# Reading the interface between a minibinder and a Bradyrhizobium AAA family ATPase

The starting design is a 71-residue minibinder that lays its first and third helices against a mostly helical patch of an AAA family ATPase from Bradyrhizobium.

Target: MNASKNGHDEEYMPVVAALAPVLYNLPPKIIAIDGRPGSGKTTLGRFLAWWFNVSLVETDHFLFEGEGLYRYRTGEIQRIIQIRLDRNLPVIVEGVTVLRQLATMNLAADFMIYVDNAAAPTFRREYEAQLAKYEAEFEPRQRADFTLALDH

Starting design: NIFKDKKRLFIKHLRKEVIKAGGNKKALALLKQAQKEVDEEEDSDDDEKEMANLYEFTAPLFISVQRLLAQ

The predicted pose of the binder on its target:
């Protein structure tokens, strides 16, 4: 798959520039990508993994299917993250509510990116309440080391 | 060459930022020199060496530009 031809490479370059000194010498750091559903987090995550040749964990792959809850197989996510850190390598972790997930795993992001997309879709009321509670508790936009603004 | 393409895209981004910040002449000259060096690089099929070179290119160039813009 050729992520470099998605048509938005220039939009991601501010993140590449900010992240370049963080990933210098491939340190065992956690790079978190947070944002609302449909914001473009996954596309950014895949682009950065390609650019820097580092591992990406898409937490949506570990979501318990069903009743409209953001509940994840955090034990499996934690194991993958820890393997990379134990090898002294960085890992990018992308997800909705990712800061809560990391906290549950007794981990913290070393660098946090928030994707703020004005065109992101509206979701069902149950998901919005969960997101509002997460945002009030974890303040991902305010705590971000870098905010990428998108509008597509 | 994918590594040269990444370097060129990165330089293009930094140039845009320098222009937006007022066109610092030293930063623009640094980026012009960096572009020349990338264009003159010989191609290599050692991907591990090229990836290491990309890291050694990207972070110091960004830091140097940021330092110049902060003056």
């Amino acid at each position: 798959m050729n992520a470099s031809k998605n048509g938005h490479d220039e939009e991601y370059m501010p993140v590449v520039a900010a992240l370049a000194p963080v990933l210098y010498n491939l340190p065992p750091k956690i790079i978190a990508i947070d944002g609302r559903p449909g914001s473009g987090k996954t596309t950014l995550g895949r682009f950065l993994a390609w650019w820097f040749n580092v591992s990406l964990v898409e937490t949506d792959h570990f979501l318990f299917e069903g009743e409209g809850l953001y509940r994840y197989r955090t034990g499996e996510i934690q194991r993958i993250i820890q393997i990379r850190l134990d090898r002294n390598l960085p890992v990018i972790v992308e997800g909705v509510t990712v800061l809560r997930q990391l906290a549950t795993m007794n981990l913290a992001a070393d660098f946090m990116i928030y994707v703020d997309n004005a065109a992101a879709p509206t979701f069902r009321r149950e998901y919005e309440a969960q997101l509002a509670k997460y945002e009030a508790e974890f303040e991902p936009r305010q705590r971000a080391d870098f905010t990428l603004a998108l509008d597509h | 060459n994918i590594f040269k393409d990444k370097k060129r895209l990165f330089i293009k981004h930094l140039r845009k930022e320098v222009i937006k910040a007022g066109g610092n002449k030293k930063a623009l000259a640094l980026l012009k020199q960096a572009q020349k060096e990338v264009d003159e690089e010989e191609d290599s099929d050692d991907d591990e060496k090229e990836m290491a070179n990309l890291y050694e290119f990207t972070a110091p160039l960004f830091i140097s530009v940021q330092r110049l813009l902060a003056q």

On binder helix 1, L9, F10 and H13 gather around target M13, K6 reaches target W50 and W51, and K12 and K16 form salt bridges with target E10. Helix 3 covers the target's A20, P21, Y24 and F52. Every structure and outcome here is computed, and none has been confirmed by experiment.

## F10Y

Does F10Y weaken or strengthen the binder's association with the target?

Result: It greatly weakens the predicted association. Binder F10 rests against target M13, V16, A17 and W51, whereas the mutant cannot be placed reliably. A hydroxyl is probably costly to bury among such nonpolar neighbours. The starting design remains the reference, the best design so far, on which each new mutant is built.

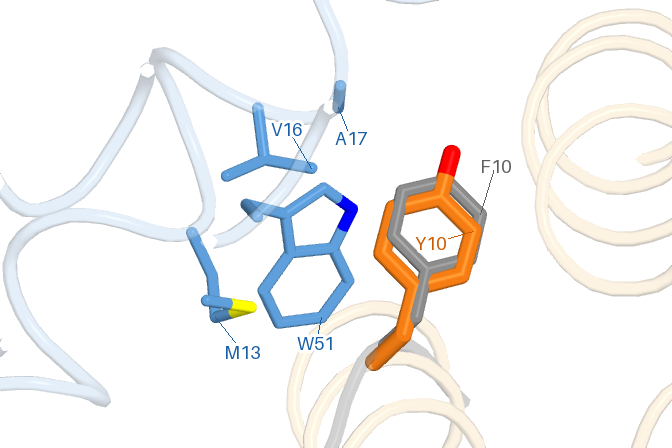
F10Y beside target M13, V16, A17 and W51, with the old side chain gray, the new one orange and target residues blue. Each close-up shows one of several predicted models, with close polar atoms joined by dashes; some don't hold up in repeat predictions, and the text doesn't count them.

## H13L

Suppose we are deciding whether to order H13L: does it bind better or worse than the reference?

Result: Far worse, by prediction. Binder H13 lies against target M13 and P14, and with leucine no dependable binding arrangement emerges. This suggests that hydrophobicity alone cannot replace the flat, polar ring.

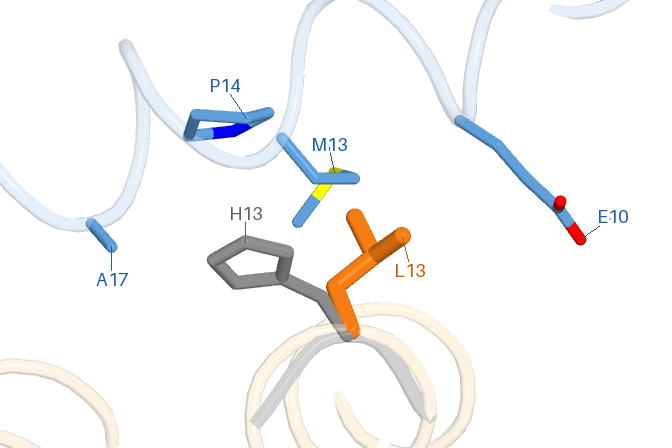
H13L laid onto the reference pose, with target E10, M13, P14 and A17.

## L54V

Would L54V count as an affinity-maturing change?

Result: No, it sharply erodes predicted affinity. Binder L54 only grazes target W51, yet the mutant's position on the target becomes uncertain. So slight a contact does not explain the loss.

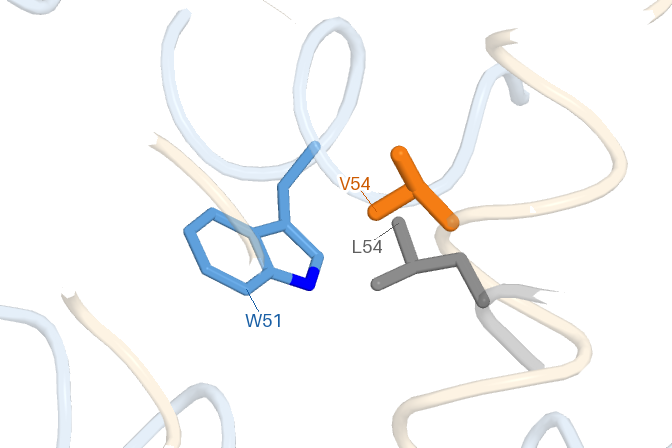
L54V beside target W51.

## K6I

If K6I were made, would binding suffer?

Result: Yes, modelled binding suffers badly. Binder K6 lies along target W50 and W51 and hydrogen-bonds to their backbone. Isoleucine is shorter and has no side-chain donor, which may be why the mutant finds no convincing fit.

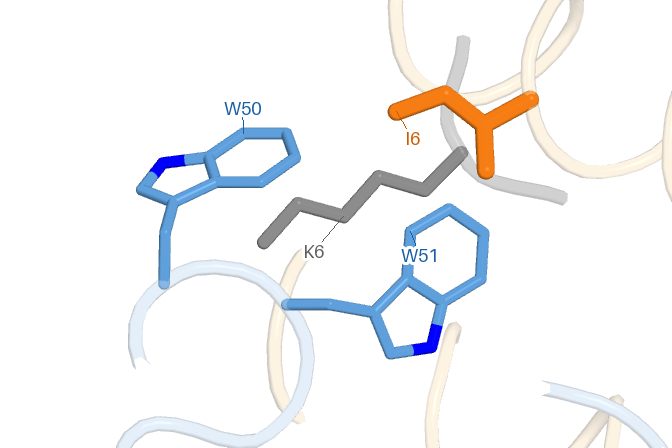
K6I beside target W50 and W51.

## Y55R

Does Y55R loosen or tighten the association?

Result: It is predicted to tighten it. Binder Y55 touches target L23, L26 and F52 and hydrogen-bonds to the F52 backbone. Arginine stays against L26 and bonds to the backbone of target Y24 instead, while binder F10 loses target M13. A flexible donor may suit this helix end and loop, where backbone carbonyls tend to be available. Y55R joins the reference.

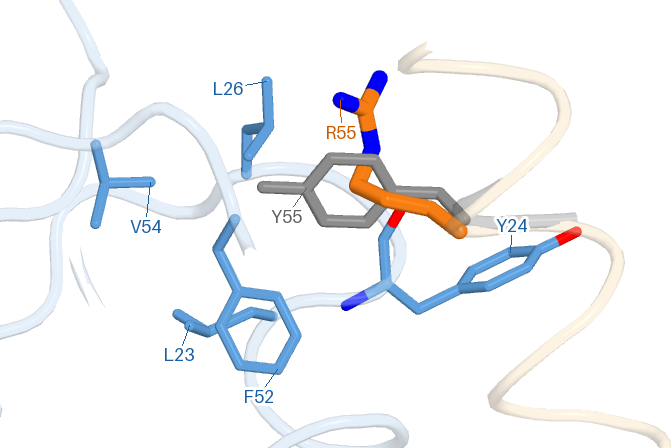
Y55R among target L23, Y24, L26, F52 and V54.

## H13Y

If we order H13Y, should we expect better or worse binding than the reference?

Result: Better; predicted binding improves. Tyrosine keeps histidine's contacts with target M13 and P14, and binder P60 now meets target Y24. Given the loss with leucine, an aromatic face seems to matter, and a broader one may cover methionine and proline more fully. H13Y is carried forward.

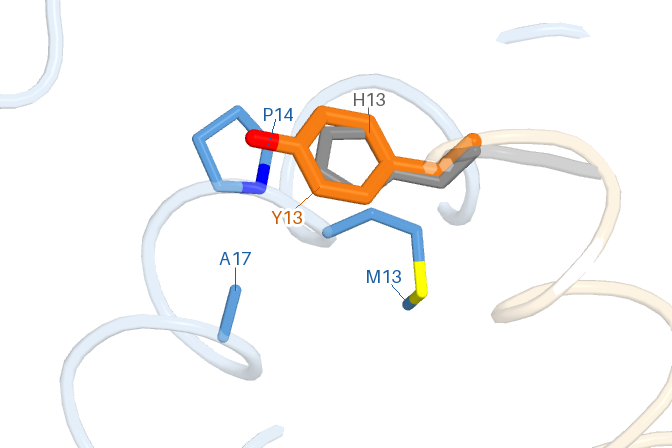
H13Y beside target M13, P14 and A17.

## F62Y

Does F62Y mature affinity?

Result: No, computed affinity stays about flat. Either ring sits on target A17 and P21, and the hydroxyl appears to add little. The reference keeps F62.

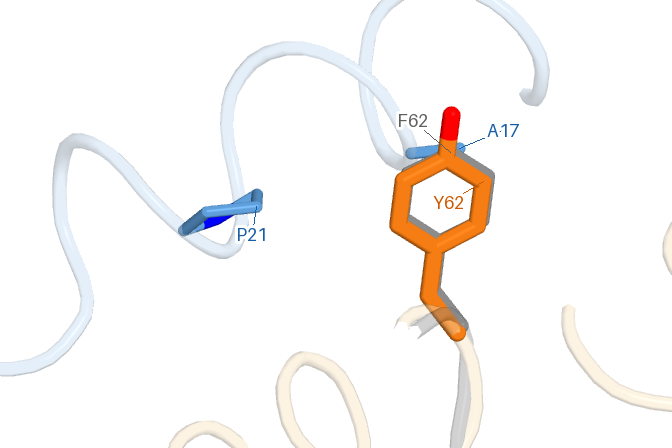
F62Y beside target A17 and P21.

## F10Y on the Y55R/H13Y background

With Y55R/H13Y in place, would binding suffer from F10Y?

Result: Yes, it is predicted to suffer severely. This time tyrosine settles against target V16, A17 and W51, as phenylalanine does, and also reaches target M13. The contacts alone do not explain the drop, though a buried hydroxyl without a partner could. F10 stays.

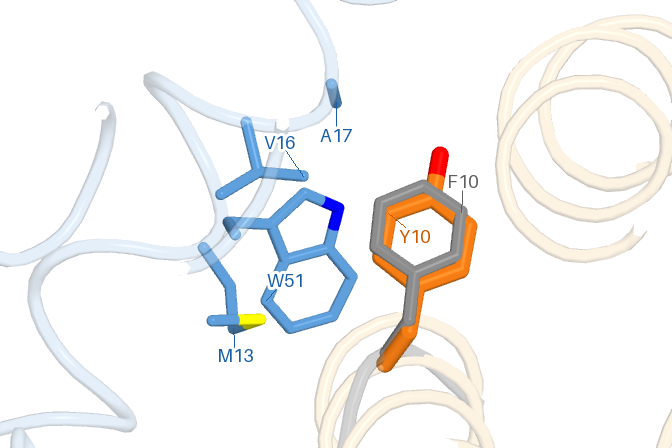
F10Y among target M13, V16, A17 and W51.

## M51Q

Is the association weaker or stronger with M51Q?

Result: Stronger, as modelled. Binder M51 simply leans on target F52 and N53. Glutamine keeps the N53 contact and hydrogen-bonds to the backbone of target W51 and F52. Its amide likely satisfies polar groups that methionine, despite a similar reach, cannot. M51Q enters the reference.

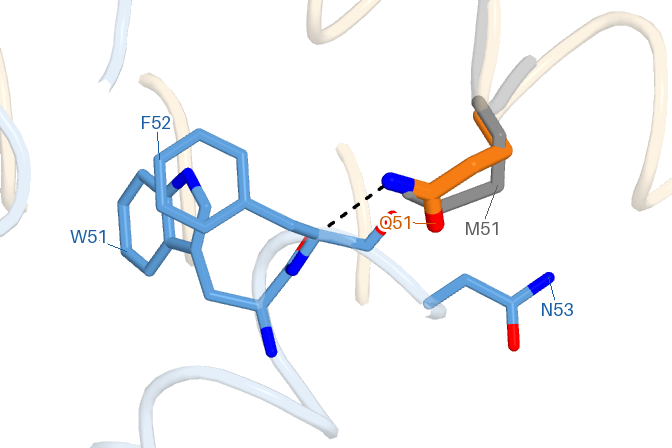
M51Q beside target W51, F52 and N53.

## L54Y

Weighing an order for L54Y, do we expect it to bind better or worse?

Result: Much worse; predicted binding drops. Binder L54 touches target W51, and tyrosine extends to W50 as well. New contacts appear elsewhere, including a salt bridge from binder K6 to target D9, but binder K6 and Q51 lose their hydrogen bonds to the backbone of target W50 and W51, respectively. The bulky ring may push these donors out of position. L54 stays.

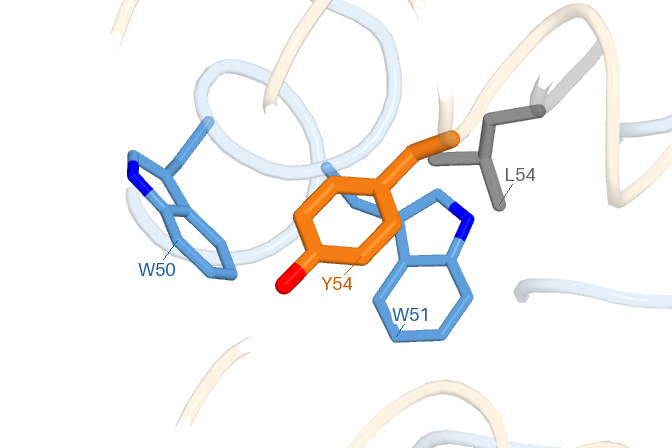
L54Y beside target W50 and W51.

## L54F

Is L54F an affinity-maturing substitution?

Result: No, expected affinity falls steeply. Phenylalanine still touches target W51, and binder K6 gains a hydrogen bond to that residue's backbone, but binder Q51 loses its own and binder T58 leaves target A20. With valine and both rings faring poorly, leucine's shape may be what seats the neighbouring residues. The reference is unchanged.

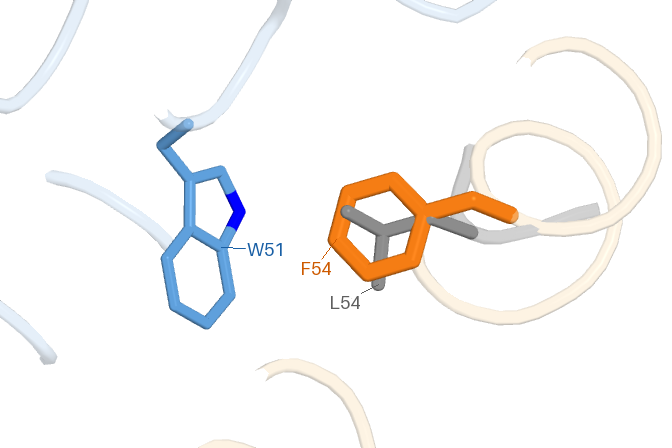
L54F beside target W51.

## T58L/P60F/F62T

Would binding suffer if T58L/P60F/F62T were made?

Result: No, it is predicted to improve. Binder position 58 trades target A20 for the nonpolar V16 and F52. Position 60 gives up target Y24 and has no lasting partner, while position 62 keeps target A17 but releases P21. Binder R55 switches its hydrogen bond from the backbone of target Y24 to that of F52.

Leucine may fill the surface better, and removing proline may steady helix 3, but no substitution is tested alone, so none can take the credit. All three enter the reference.

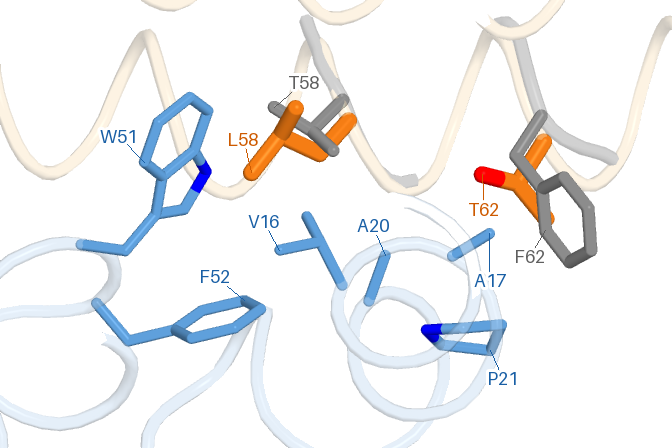
T58L and F62T with target V16, A17, A20, P21, W51 and F52.

## F10P/Y13T/I63M

Does F10P/Y13T/I63M strengthen or weaken the association?

Result: It drastically weakens the computed association. In the reference, F10 covers target V16 and A17, Y13 covers target M13 and P14, and I63 meets target P21. The mutant has no trustworthy placement and is dropped. Lost rings and a proline within helix 1 are plausible causes, though the effects cannot be separated.

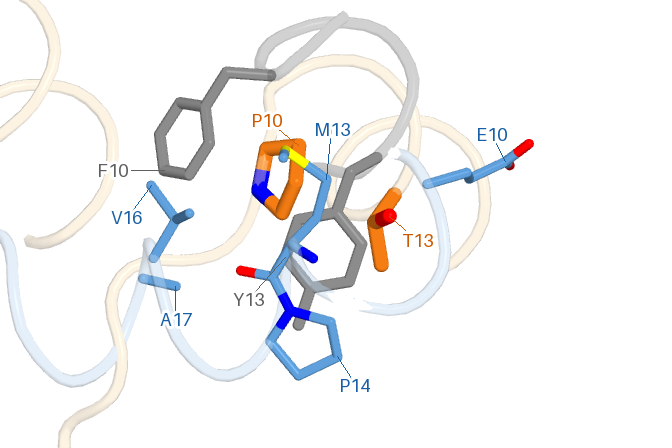
F10P and Y13T laid onto the reference pose, with target E10, M13, P14, V16 and A17.

## K6Y/F10Y/A59F

Would ordering K6Y/F10Y/A59F give us a better or worse binder?

Result: A far worse one, by prediction. Binder Y6 hydrogen-bonds to target D9 and reaches F47, but lysine's bond to the target W50 backbone is gone. Binder Y10 trades target V16 for M13, and binder F59 trades target A20 for P21. Binder Q51 shifts its bonding to the target W50 backbone, and binder R55 loses its bond to target F52. F10Y is harmful alone and may contribute, but its share is unknown. The reference stands.

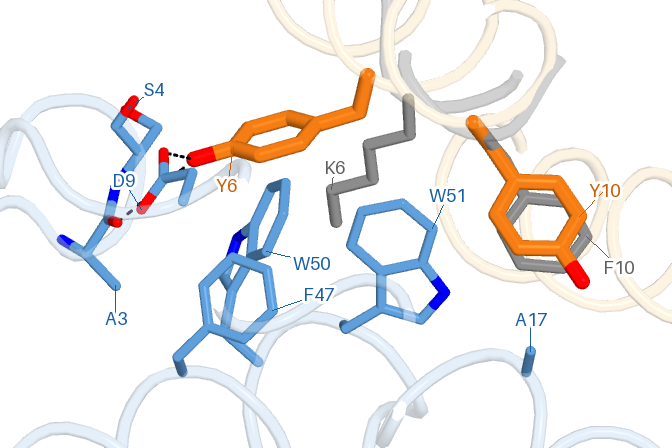
K6Y and F10Y with target residues including D9, A17, F47, W50 and W51.

## K16R

Would we call K16R affinity-maturing?

Result: No, predicted affinity is about level. Lysine and arginine both form a salt bridge with target E10, so either positive charge seems to serve. The reference keeps K16.

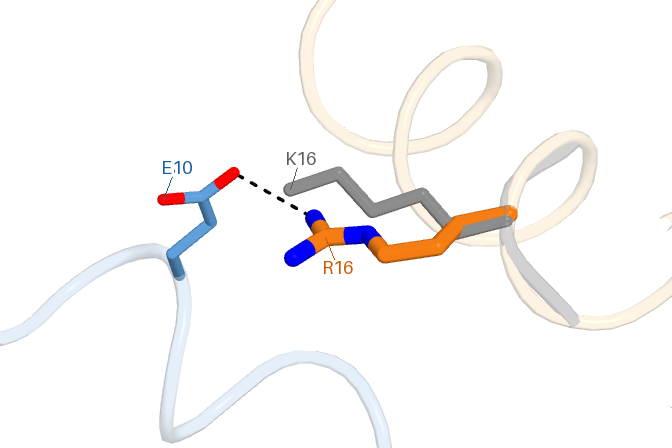
K16R beside target E10.

## L9F

Does binding suffer with L9F?

Result: No, it is expected to hold steady. Like leucine, phenylalanine touches target D9, E10 and M13. It lets go of target W51, which binder F10 picks up, perhaps evening the exchange. L9 stays.

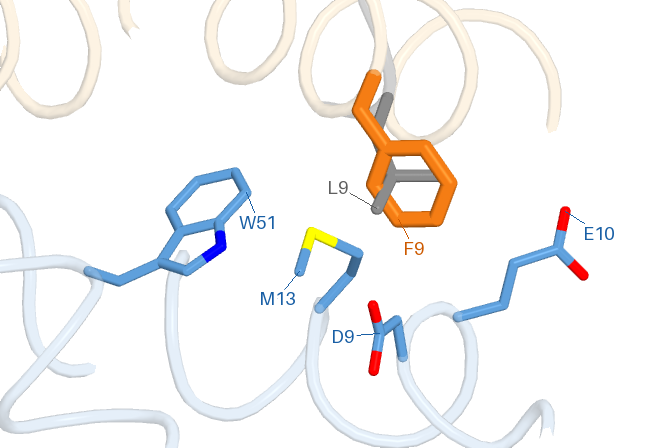
L9F among target D9, E10, M13 and W51.

## H13Y/M51Q/Y55R/T58L/P60F/F62T

The best design overall carries these six substitutions. Its interface is modelled with confidence, and its predicted binding is far better than the starting design's.

Final design: NIFKDKKRLFIKYLRKEVIKAGGNKKALALLKQAQKEVDEEEDSDDDEKEQANLREFLAFLTISVQRLLAQ

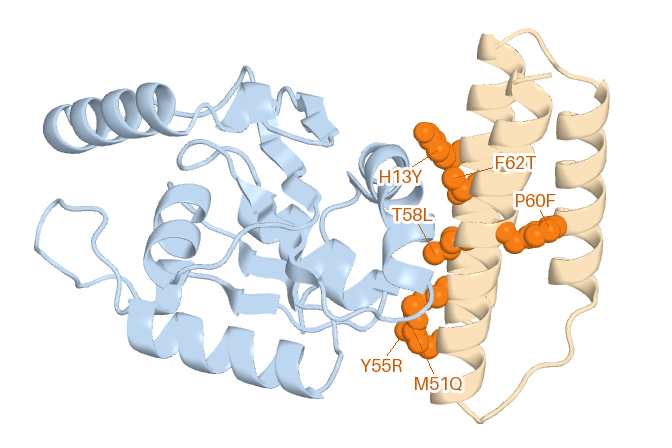
The final complex, with the target pale blue, the binder pale orange and side chains that differ from the start as orange spheres.

What, then, does this target want from a binder? On helix 1, the predictions favor phenylalanine at 10 against target V16 and A17, tyrosine at 13 over target M13 and P14, and lysine at 6 reaching the target W50 backbone. Position 9 accepts leucine or phenylalanine, and position 16 accepts lysine or arginine opposite target E10.

On helix 3, they favor long hydrogen-bond donors, glutamine at 51 and arginine at 55, facing the backbone around target F52. Leucine is preferred at 54, and L58, F60 and T62 are favored as a set, with binder A59 and I63 covering target A20, P21 and Y24.

The predictions argue against tyrosine at binder position 10, leucine at 13, isoleucine at 6, and valine, phenylalanine or tyrosine at 54. They also caution against bulk that adds contact while disturbing the hydrogen bonds to the target backbone from W50 to F52.